Biochemist: Let's start with the surface. The target is UPF0102 protein J4N83_03035 from a Chloroflexota bacterium, and our 64-residue minibinder covers a helix, the strand that follows it and the loop between them. Here are the two sequences.

Target: MTRSRKSLGAFGESYAVALLTRSGYRVLSRNVRLTSGEIDIVARDGETLVFVEVRTRQSDRFGSPEESVTRAKAQRLIDLGHEYVQAHDVTSEEWRIDVVALEVDRKGNVTRADLIKSAVG

Starting binder: MSEEQVKIFKEAAEELSEKVLKQMLKDDKKEKKKFLKNGYSEKDYKEMVRHMKKQLKKHEKKRR

The two are predicted to dock like this:
């Protein structure tokens, strides 16, 4: 089987799956496509349904301001969460949105990884 | 519960770099305790570790 080239985003997402699993999450699915967009990772943290956004940036950038979730980005993630729970008929379940923030160097090594619980909402 | 989640982990591990795999395998004892506490069986944990070691060996062969 021939493996194609992988993007930095795909590497970051795979790292996030491994990180979440090691942190005790149960990863249920990846790259869930919905009408209004895509959820990177769907998981469970105990009984709580968790939608995880993976953010990857290159650590060789100097002077980059603290990257924060803008109000518009936050709303899009919230809308995706609502769409997911409606599509899967789980609107009564507790859910939240977490962020995995990664810094990757020019060689593709992960130099920093943060799991930020309840990062949105 | 565990079979699909193990599959997802194994597929993700195929995308990880040599350095990340080494880091994850270095912390094995502490991670095993967390895995079992969160409902993974010892068989599932061993399969995940075996798969990571397999991917690491592939990277090492390429570096020679």
């Amino acid at each position: 089987m021939t493996r194609s080239r992988k993007s930095l985003g795909a590497f970051g997402e795979s790292y996030a799956v491994a990180l979440l699993t090691r942190s005790g999450y149960r990863v249920l699915s990846r790259n869930v496509r919905l009408t209004s967009g895509e959820i990177d990772i769907v998981a469970r943290d105990g009984e709580t349904l968790v939608f995880v956004e993976v953010r990857t940036r290159q650590s060789d950038r100097f002077g980059s301001p603290e990257e924060s979730v803008t109000r518009a980005k936050a709303q899009r993630l919230i809308d995706l969460g609502h769409e997911y729970v409606q599509a899967h008929d789980v609107t009564s379940e507790e859910w939240r949105i977490d962020v995995v923030a990664l810094e990757v160097d020019r060689k593709g090594n992960v130099t920093r990884a943060d799991l930020i619980k309840s990062a949105v909402g | 519960m565990s079979e699909e989640q193990v599959k997802i982990f194994k597929e993700a591990a195929e995308e990880l770099s040599e350095k990340v795999l080494k880091q994850m395998l270095k912390d094995d004892k502490k991670e095993k305790k967390k895995f079992l506490k969160n409902g993974y069986s010892e068989k599932d944990y061993k399969e995940m570790v075996r798969h990571m070691k397999k991917q690491l060996k592939k990277h090492e062969k390429k570096r020679r």

What does that surface offer?

Structural biologist: The target's helix presents Phe11, Tyr15, Ala18 and Leu19, with Ser14, Thr21 and Arg22 among them. Gly24 and Tyr25 form the loop, and the strand adds Arg26, Val27 and Leu28. It is a mostly greasy strip with positive charge along it. The binder lays helices 1, 2 and 3 over it. Bear in mind that the structures and the changes in binding are all computer predictions, with nothing measured in the lab.

Biochemist: The first mutant is Met1Trp/Phe9Leu/Met24Glu, with edits at the start of the chain, in helix 1 and in helix 2. How does it do?

Structural biologist: It underperforms the template by a wide margin in silico, so the template stays. There, binder Met1 packs against target Arg26, Phe9 against Ala18 and Thr21, and Met24 against Tyr15, Ala18 and Arg22. The mutant has no placement the model trusts, so its new contacts are unknown. A charged Glu probably suits Met24's greasy surroundings poorly, but the three edits can't be separated.

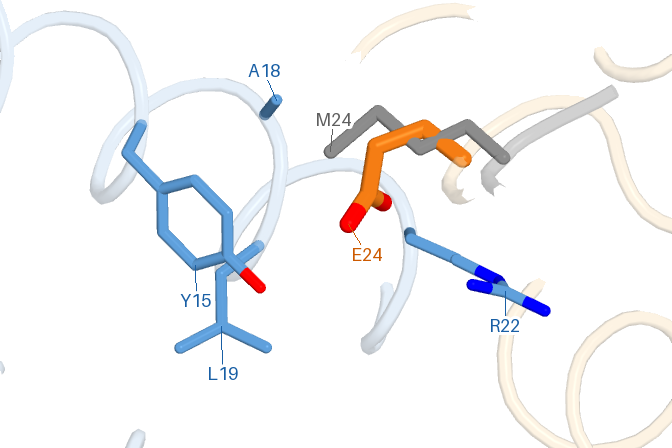
Met24Glu near target Tyr15, Ala18, Leu19 and Arg22, with the old side chain in gray, the new one in orange and the target's residues in blue. Each close-up shows one of several predicted models, with close polar atoms joined by dashes; some don't hold up in repeat predictions, and the text doesn't count them.

Biochemist: Next is Gln5Tyr/Glu15Gln in helix 1, joined by Lys34Asp in helix 3.

Structural biologist: This one is expected to hurt, though with some doubt, and the template is kept. Binder Gln5 originally packs on target Arg26. Tyr5 instead sits on Phe11 and Tyr15, and its side chain hydrogen-bonds to Tyr15's backbone. Residue 15 trades Lys6 and Ser14 for Thr21, while residue 34 makes only marginal contacts either way. The whole binder has shifted, so no single edit can be blamed.

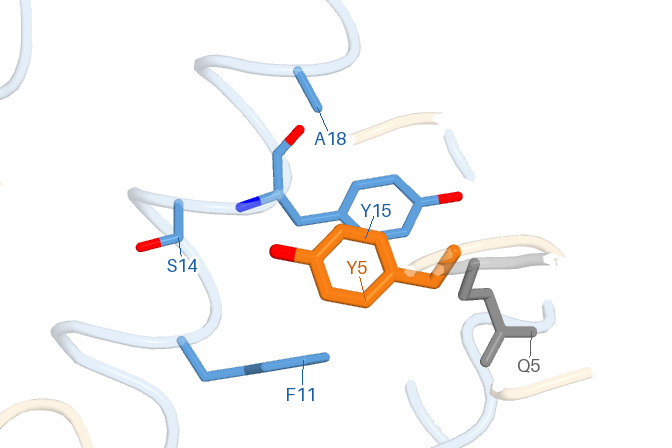
Gln5Tyr near target Phe11, Ser14, Tyr15 and Ala18, with the old binder laid onto the new pose.

Biochemist: What if Phe9Asp is made by itself?

Structural biologist: It is computed to be strongly unfavorable, and the template stands. Phe9 packs on target Ala18 and Thr21, whereas the Asp9 mutant gets no reliable pose. The likely reason is that a small, negatively charged side chain can't replace a large aromatic one against a largely nonpolar patch.

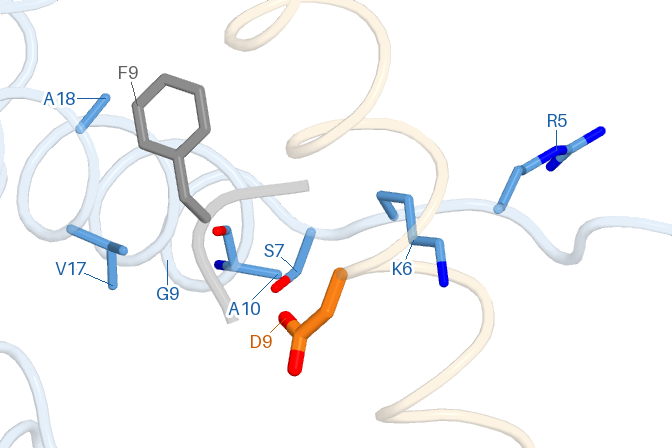
Phe9Asp near target Arg5, Lys6, Ser7, Gly9, Ala10, Val17 and Ala18, with the variant laid onto the earlier design's pose.

Biochemist: Then Phe9His, which keeps an aromatic ring at that position?

Structural biologist: It is also predicted to be worse, though the drop is less severe than with Asp9. The template is unchanged. Again, the contacts Phe9 makes with target Ala18 and Thr21 have no dependable counterpart in the mutant. An aromatic ring alone seems not to be enough, perhaps because His is more polar than Phe.

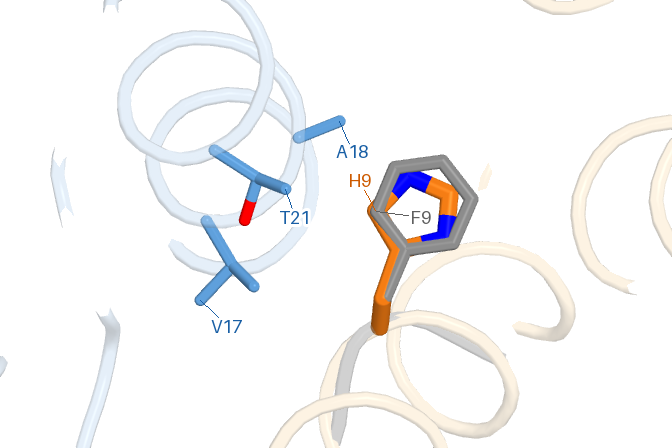
Phe9His near target Val17, Ala18 and Thr21.

Biochemist: Leu16Tyr sits in the loop between helices 1 and 2. Does the target's own Tyr15 welcome another aromatic?

Structural biologist: No, the model ranks this mutant far below the template, which we keep. Leu16 rests on target Ser14 and Tyr15, and with Tyr16 the binder's position becomes uncertain. My inference is that the bulkier side chain is hard to fit in this spot.

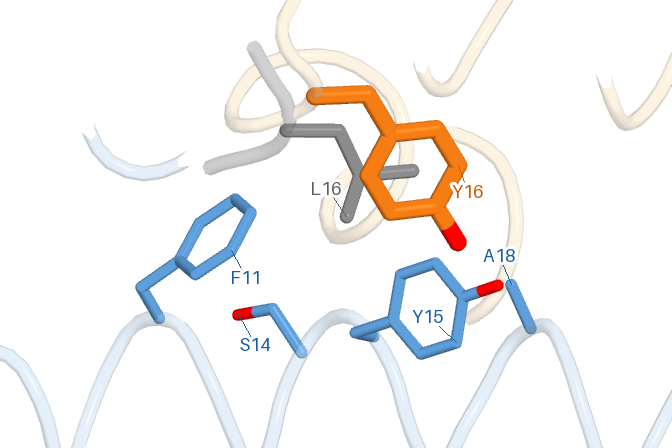
Leu16Tyr near target Phe11, Ser14, Tyr15 and Ala18.

Biochemist: Val20Ala, in helix 2, makes a side chain smaller. What happens?

Structural biologist: It outperforms the template by a large margin in silico and becomes the new template. Val20 packs on target Tyr15 alone, while Ala20 packs on both Phe11 and Tyr15. Elsewhere, Gln5's side chain gains a hydrogen bond to Val27's backbone, Ala12 reaches Ala18 and Met24 reaches Leu19. The price is Ile8's contact with Leu28 and Glu31's salt bridge with Arg22. The smaller side chain may let the helix sit better against the two target aromatics.

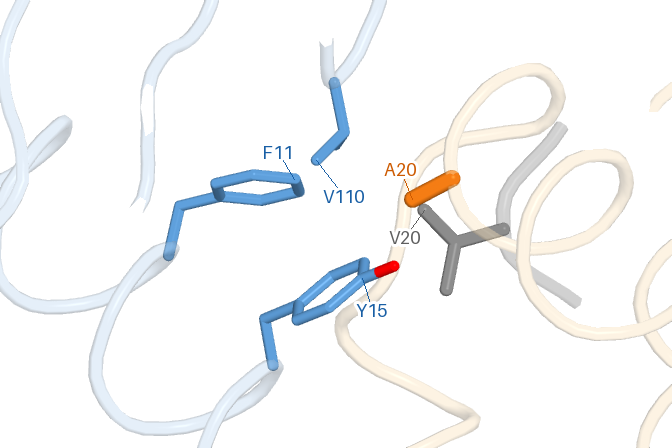
Val20Ala near target Phe11, Tyr15 and Val110.

Biochemist: With Ala20 in place, consider Leu25Glu, near the end of helix 2. Could a negative charge exploit target Arg22?

Structural biologist: The prediction says otherwise: this edit is expected to hurt badly, and the template remains. Leu25 has only a marginal contact with Arg22, and the Glu25 mutant has no trustworthy pose. The contacts don't explain so large a loss.

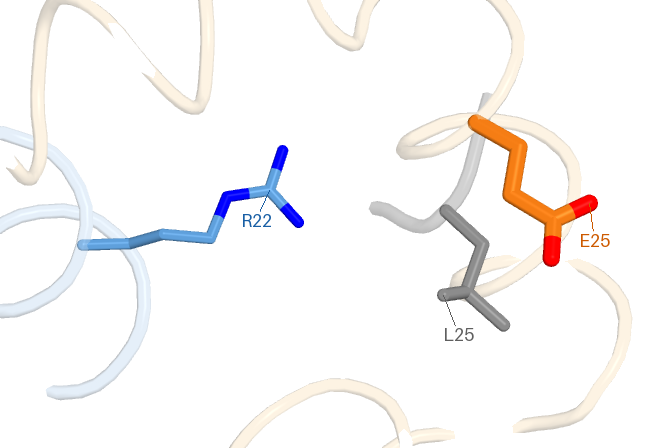
Leu25Glu near target Arg22, with the variant laid onto the earlier design's pose.

Biochemist: And Phe9Val/Asn38Leu/Met48Asn, spread over helices 1, 3 and 4?

Structural biologist: That mutant is computed to be far worse, so nothing is carried forward. In the template, Phe9 packs on target Ala18, Thr21 and Arg22. Asn38 packs on Gly24, and its side chain hydrogen-bonds to Ser23's backbone. Met48 touches Thr21. None of these contacts can be traced in the mutant, whose pose is unreliable, and the loss can't be assigned to one edit.

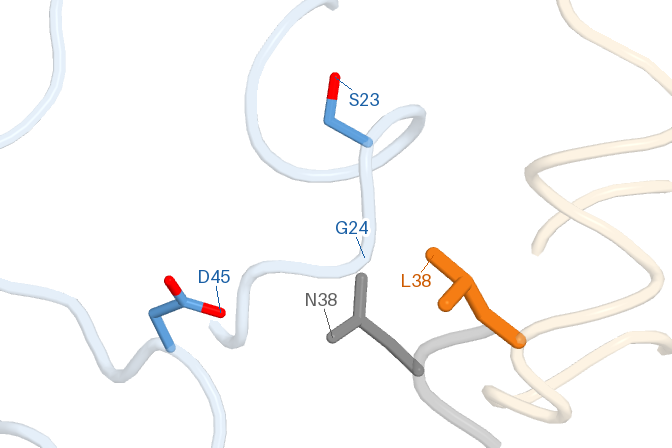
Asn38Leu near target Ser23, Gly24 and Asp45, with the variant laid onto the earlier design's pose.

Biochemist: Glu31Met, in helix 3, removes a negative charge facing target Arg22. Is that costly?

Structural biologist: Apparently not. It is predicted to be about neutral, and the template stays as it is. Glu31 packs on Arg22 and hydrogen-bonds to Ser23. Met31 keeps the Arg22 packing but loses that bond. Other contacts come and go around it, such as a new hydrogen bond from Gln23's side chain to Val110's backbone. Met's long nonpolar chain can probably still lie along Arg22.

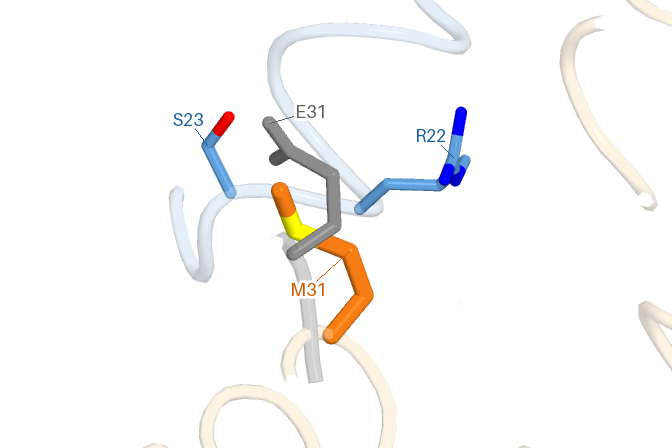
Glu31Met near target Arg22 and Ser23.

Biochemist: Now Phe9Asp/Glu31Met/Phe35Val, combining helix 1 with two positions in helix 3.

Structural biologist: It falls far short of the template in silico, and the template holds. Phe9 and Phe35 both pack on target Thr21 and Arg22, with Phe9 also on Ala18, and the mutant offers no confident replacement for either. Phe9Asp is strongly unfavorable alone in the starting design and Glu31Met is roughly neutral alone, so Phe9Asp is a likely contributor. The effect of Phe35Val stays unknown.

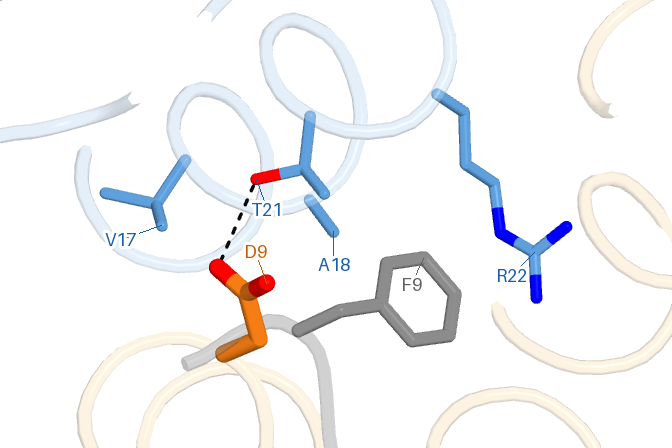
Phe9Asp near target Val17, Ala18, Thr21 and Arg22.

Biochemist: Gln5Met swaps a polar side chain in helix 1 for a greasy one of similar length. Help or harm?

Structural biologist: Harm, according to the prediction, and a clear one, so Gln5 stays in the template. Gln5 packs on target Arg26 and Val27, and its side chain hydrogen-bonds to Val27's backbone. Met5 packs on Arg26 and Leu28, but its side chain can't make that hydrogen bond. This loss may outweigh the new greasy contact.

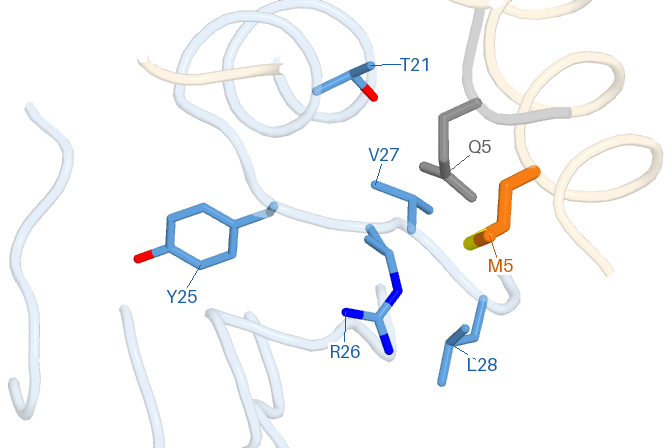
Gln5Met near target Thr21, Tyr25, Arg26, Val27 and Leu28.

Biochemist: Gln23Met/Glu31Met/Asn38Ala changes one residue in helix 2 and two in helix 3. What does the model say?

Structural biologist: The trio is computed to be favorable, a plain improvement, and becomes the template. Asn38 gives up its side-chain hydrogen bond to Ser23's backbone. Ala38 packs on target Gly24, Tyr25 and Arg26, and its own backbone hydrogen-bonds to Arg26. Gln5 now bonds to Arg26 rather than to Val27's backbone. Residues 23 and 31 make only marginal contacts. Small Ala38 may allow a closer approach to the loop, but this mutant alone can't prove which edit matters.

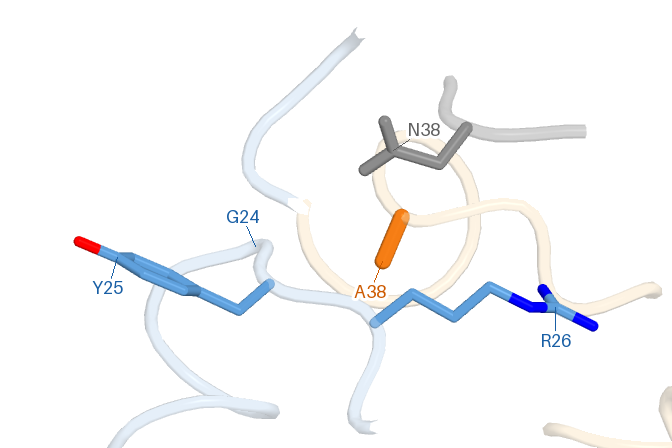
Asn38Ala near target Gly24, Tyr25 and Arg26, with the old binder laid onto the new pose.

Biochemist: Then Ala38Asn is a useful check, since it restores Asn38 while keeping Met23 and Met31.

Structural biologist: It is expected to hurt a great deal, so Ala38 stays in the template. Asn38 keeps the backbone hydrogen bond to target Arg26 and adds one from its side chain to Gly24's backbone, yet it no longer packs on Tyr25 or Arg26. Lys34 also loses Arg22 and Gly24. In this background, then, Ala38 is clearly preferred, possibly because the larger, polar Asn prevents close packing.

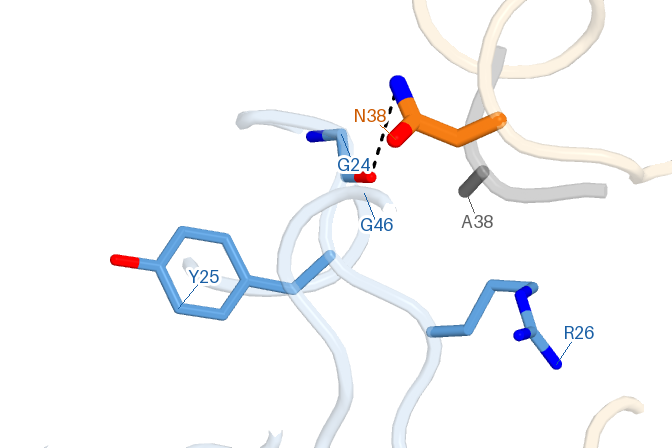
Ala38Asn near target Gly24, Tyr25, Arg26 and Gly46.

Biochemist: How about Leu16Phe/Lys19Glu/Lys26Tyr, around helix 2 and the loops at its ends?

Structural biologist: The mutant is predicted to be far weaker, and the template is retained. Leu16 packs on target Ser14 and Tyr15, Lys19 on Asn109, and Lys26 hydrogen-bonds through its backbone to Arg22. No convincing pose shows what replaces them. Phe16, like Tyr16 earlier, may be too bulky, but the other two edits could share the blame.

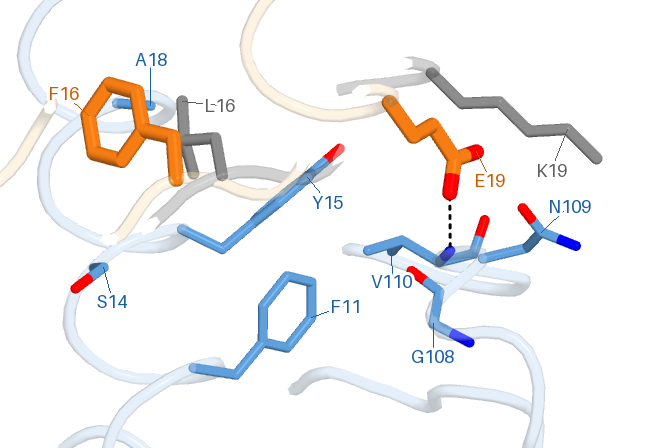
Leu16Phe and Lys19Glu near target Phe11, Ser14, Tyr15, Ala18, Gly108, Asn109 and Val110.

Biochemist: Phe35Leu trims an aromatic in helix 3. Does it behave like the trimming at position 20?

Structural biologist: It does help: the mutant plainly outperforms the template in silico and replaces it. Phe35 and Leu35 both pack on target Thr21. The gains lie elsewhere, with Ile8 on Val27 and Leu28 and Met48 on Thr21. Lys34 loses Arg22 and Gly24, and Ala38 loses Tyr25. Perhaps the smaller nonpolar side chain lets the neighboring parts settle better.

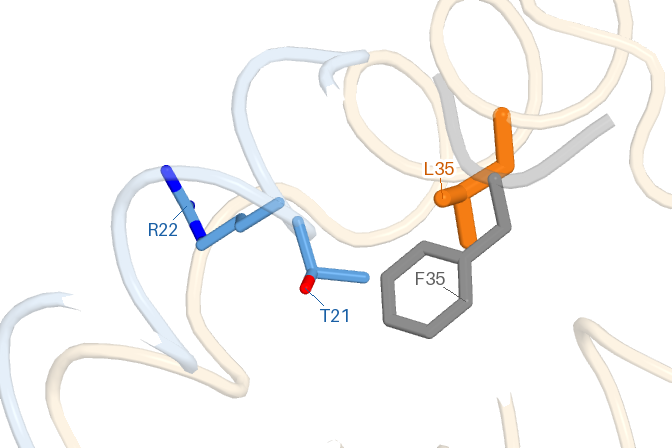
Phe35Leu near target Thr21 and Arg22.

Biochemist: Lys34Gln is next door in helix 3, and it removes a positive charge.

Structural biologist: The model sees essentially no difference, so the template keeps Lys34. Both side chains pack on target Ser23. The charge seems to matter little here, which is reasonable beside an uncharged serine.

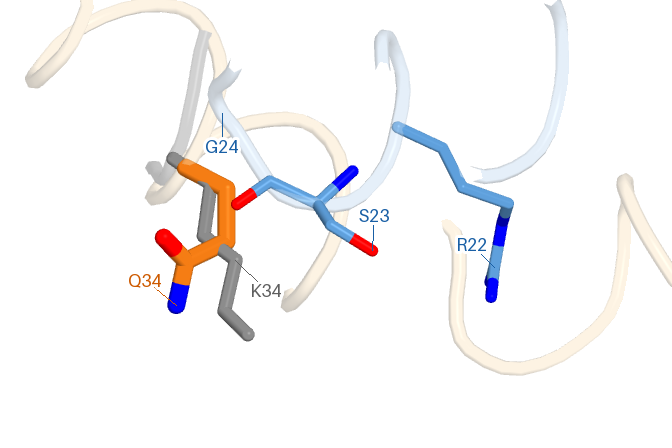
Lys34Gln near target Arg22, Ser23 and Gly24.

Biochemist: And Met24Gln, in helix 2, where the length is similar but the side chain is polar?

Structural biologist: It is computed to be highly unfavorable, and Met24 stays. Met24 packs on target Tyr15, Ala18, Leu19 and Arg22, and its backbone hydrogen-bonds to Arg22. Gln24 keeps only Ala18. A polar side chain is probably a poor match for this greasy pocket.

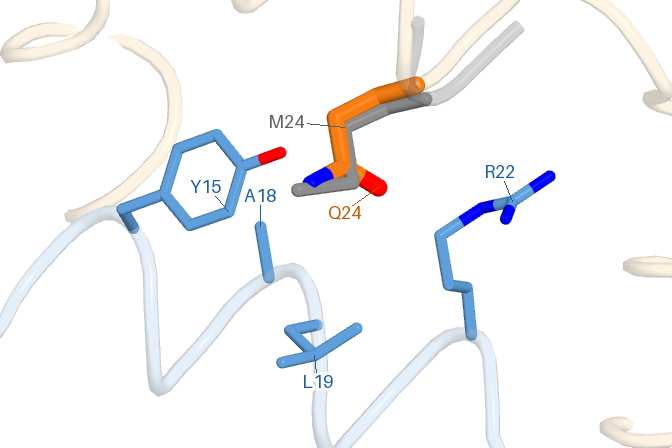
Met24Gln near target Tyr15, Ala18, Leu19 and Arg22.

Biochemist: So which design comes out on top?

Structural biologist: The template from Phe35Leu. Relative to the start it carries Val20Ala/Gln23Met/Glu31Met/Phe35Leu/Asn38Ala, and it is predicted to be far better.

Best design: MSEEQVKIFKEAAEELSEKALKMMLKDDKKMKKKLLKAGYSEKDYKEMVRHMKKQLKKHEKKRR

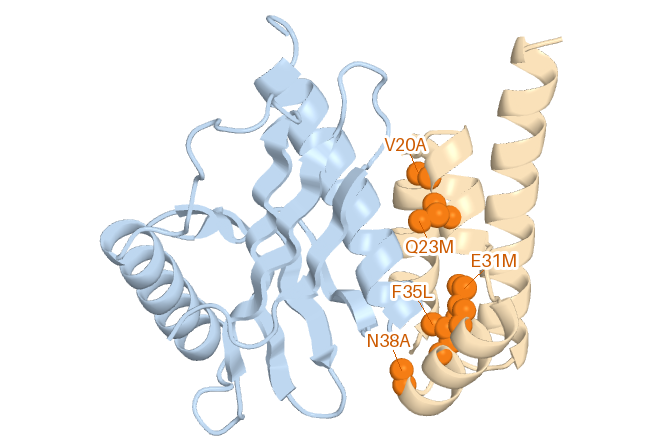
The whole final complex, with the target in pale blue, the binder in pale orange and the side chains that differ from the start as orange spheres.

Biochemist: What does this target want from a binder, then?

Structural biologist: The predictions favor nonpolar side chains of the right size along the target's helix. Phe9 belongs over Ala18 and Thr21: Asp and His each lose there alone, while Leu and Val lose only in company. Met24 should stay greasy, since Gln fails alone and Glu fails in a group. Leu16 is best left alone, because Tyr fails by itself and Phe fails among other edits.

Small residues are favored at two places: Ala20 against Phe11 and Tyr15, and Ala38 by the Gly24 loop. At position 35, Leu beats Phe, while Val is untested alone. Greasier isn't always better, though. Gln5, near Arg26 and the strand, is preferred over Met, and Tyr there appears only in a mutant that is probably worse.

Biochemist: And where is there freedom, or doubt?

Structural biologist: Position 31 accepts Glu or Met, and position 34 accepts Lys or Gln, with little predicted change. Met23 is never tested alone, so its value is open. Leu25 should be kept, although its contacts don't say why. Above all, avoid putting charge or extra polarity at positions 9 and 24, or bulky aromatics at position 16.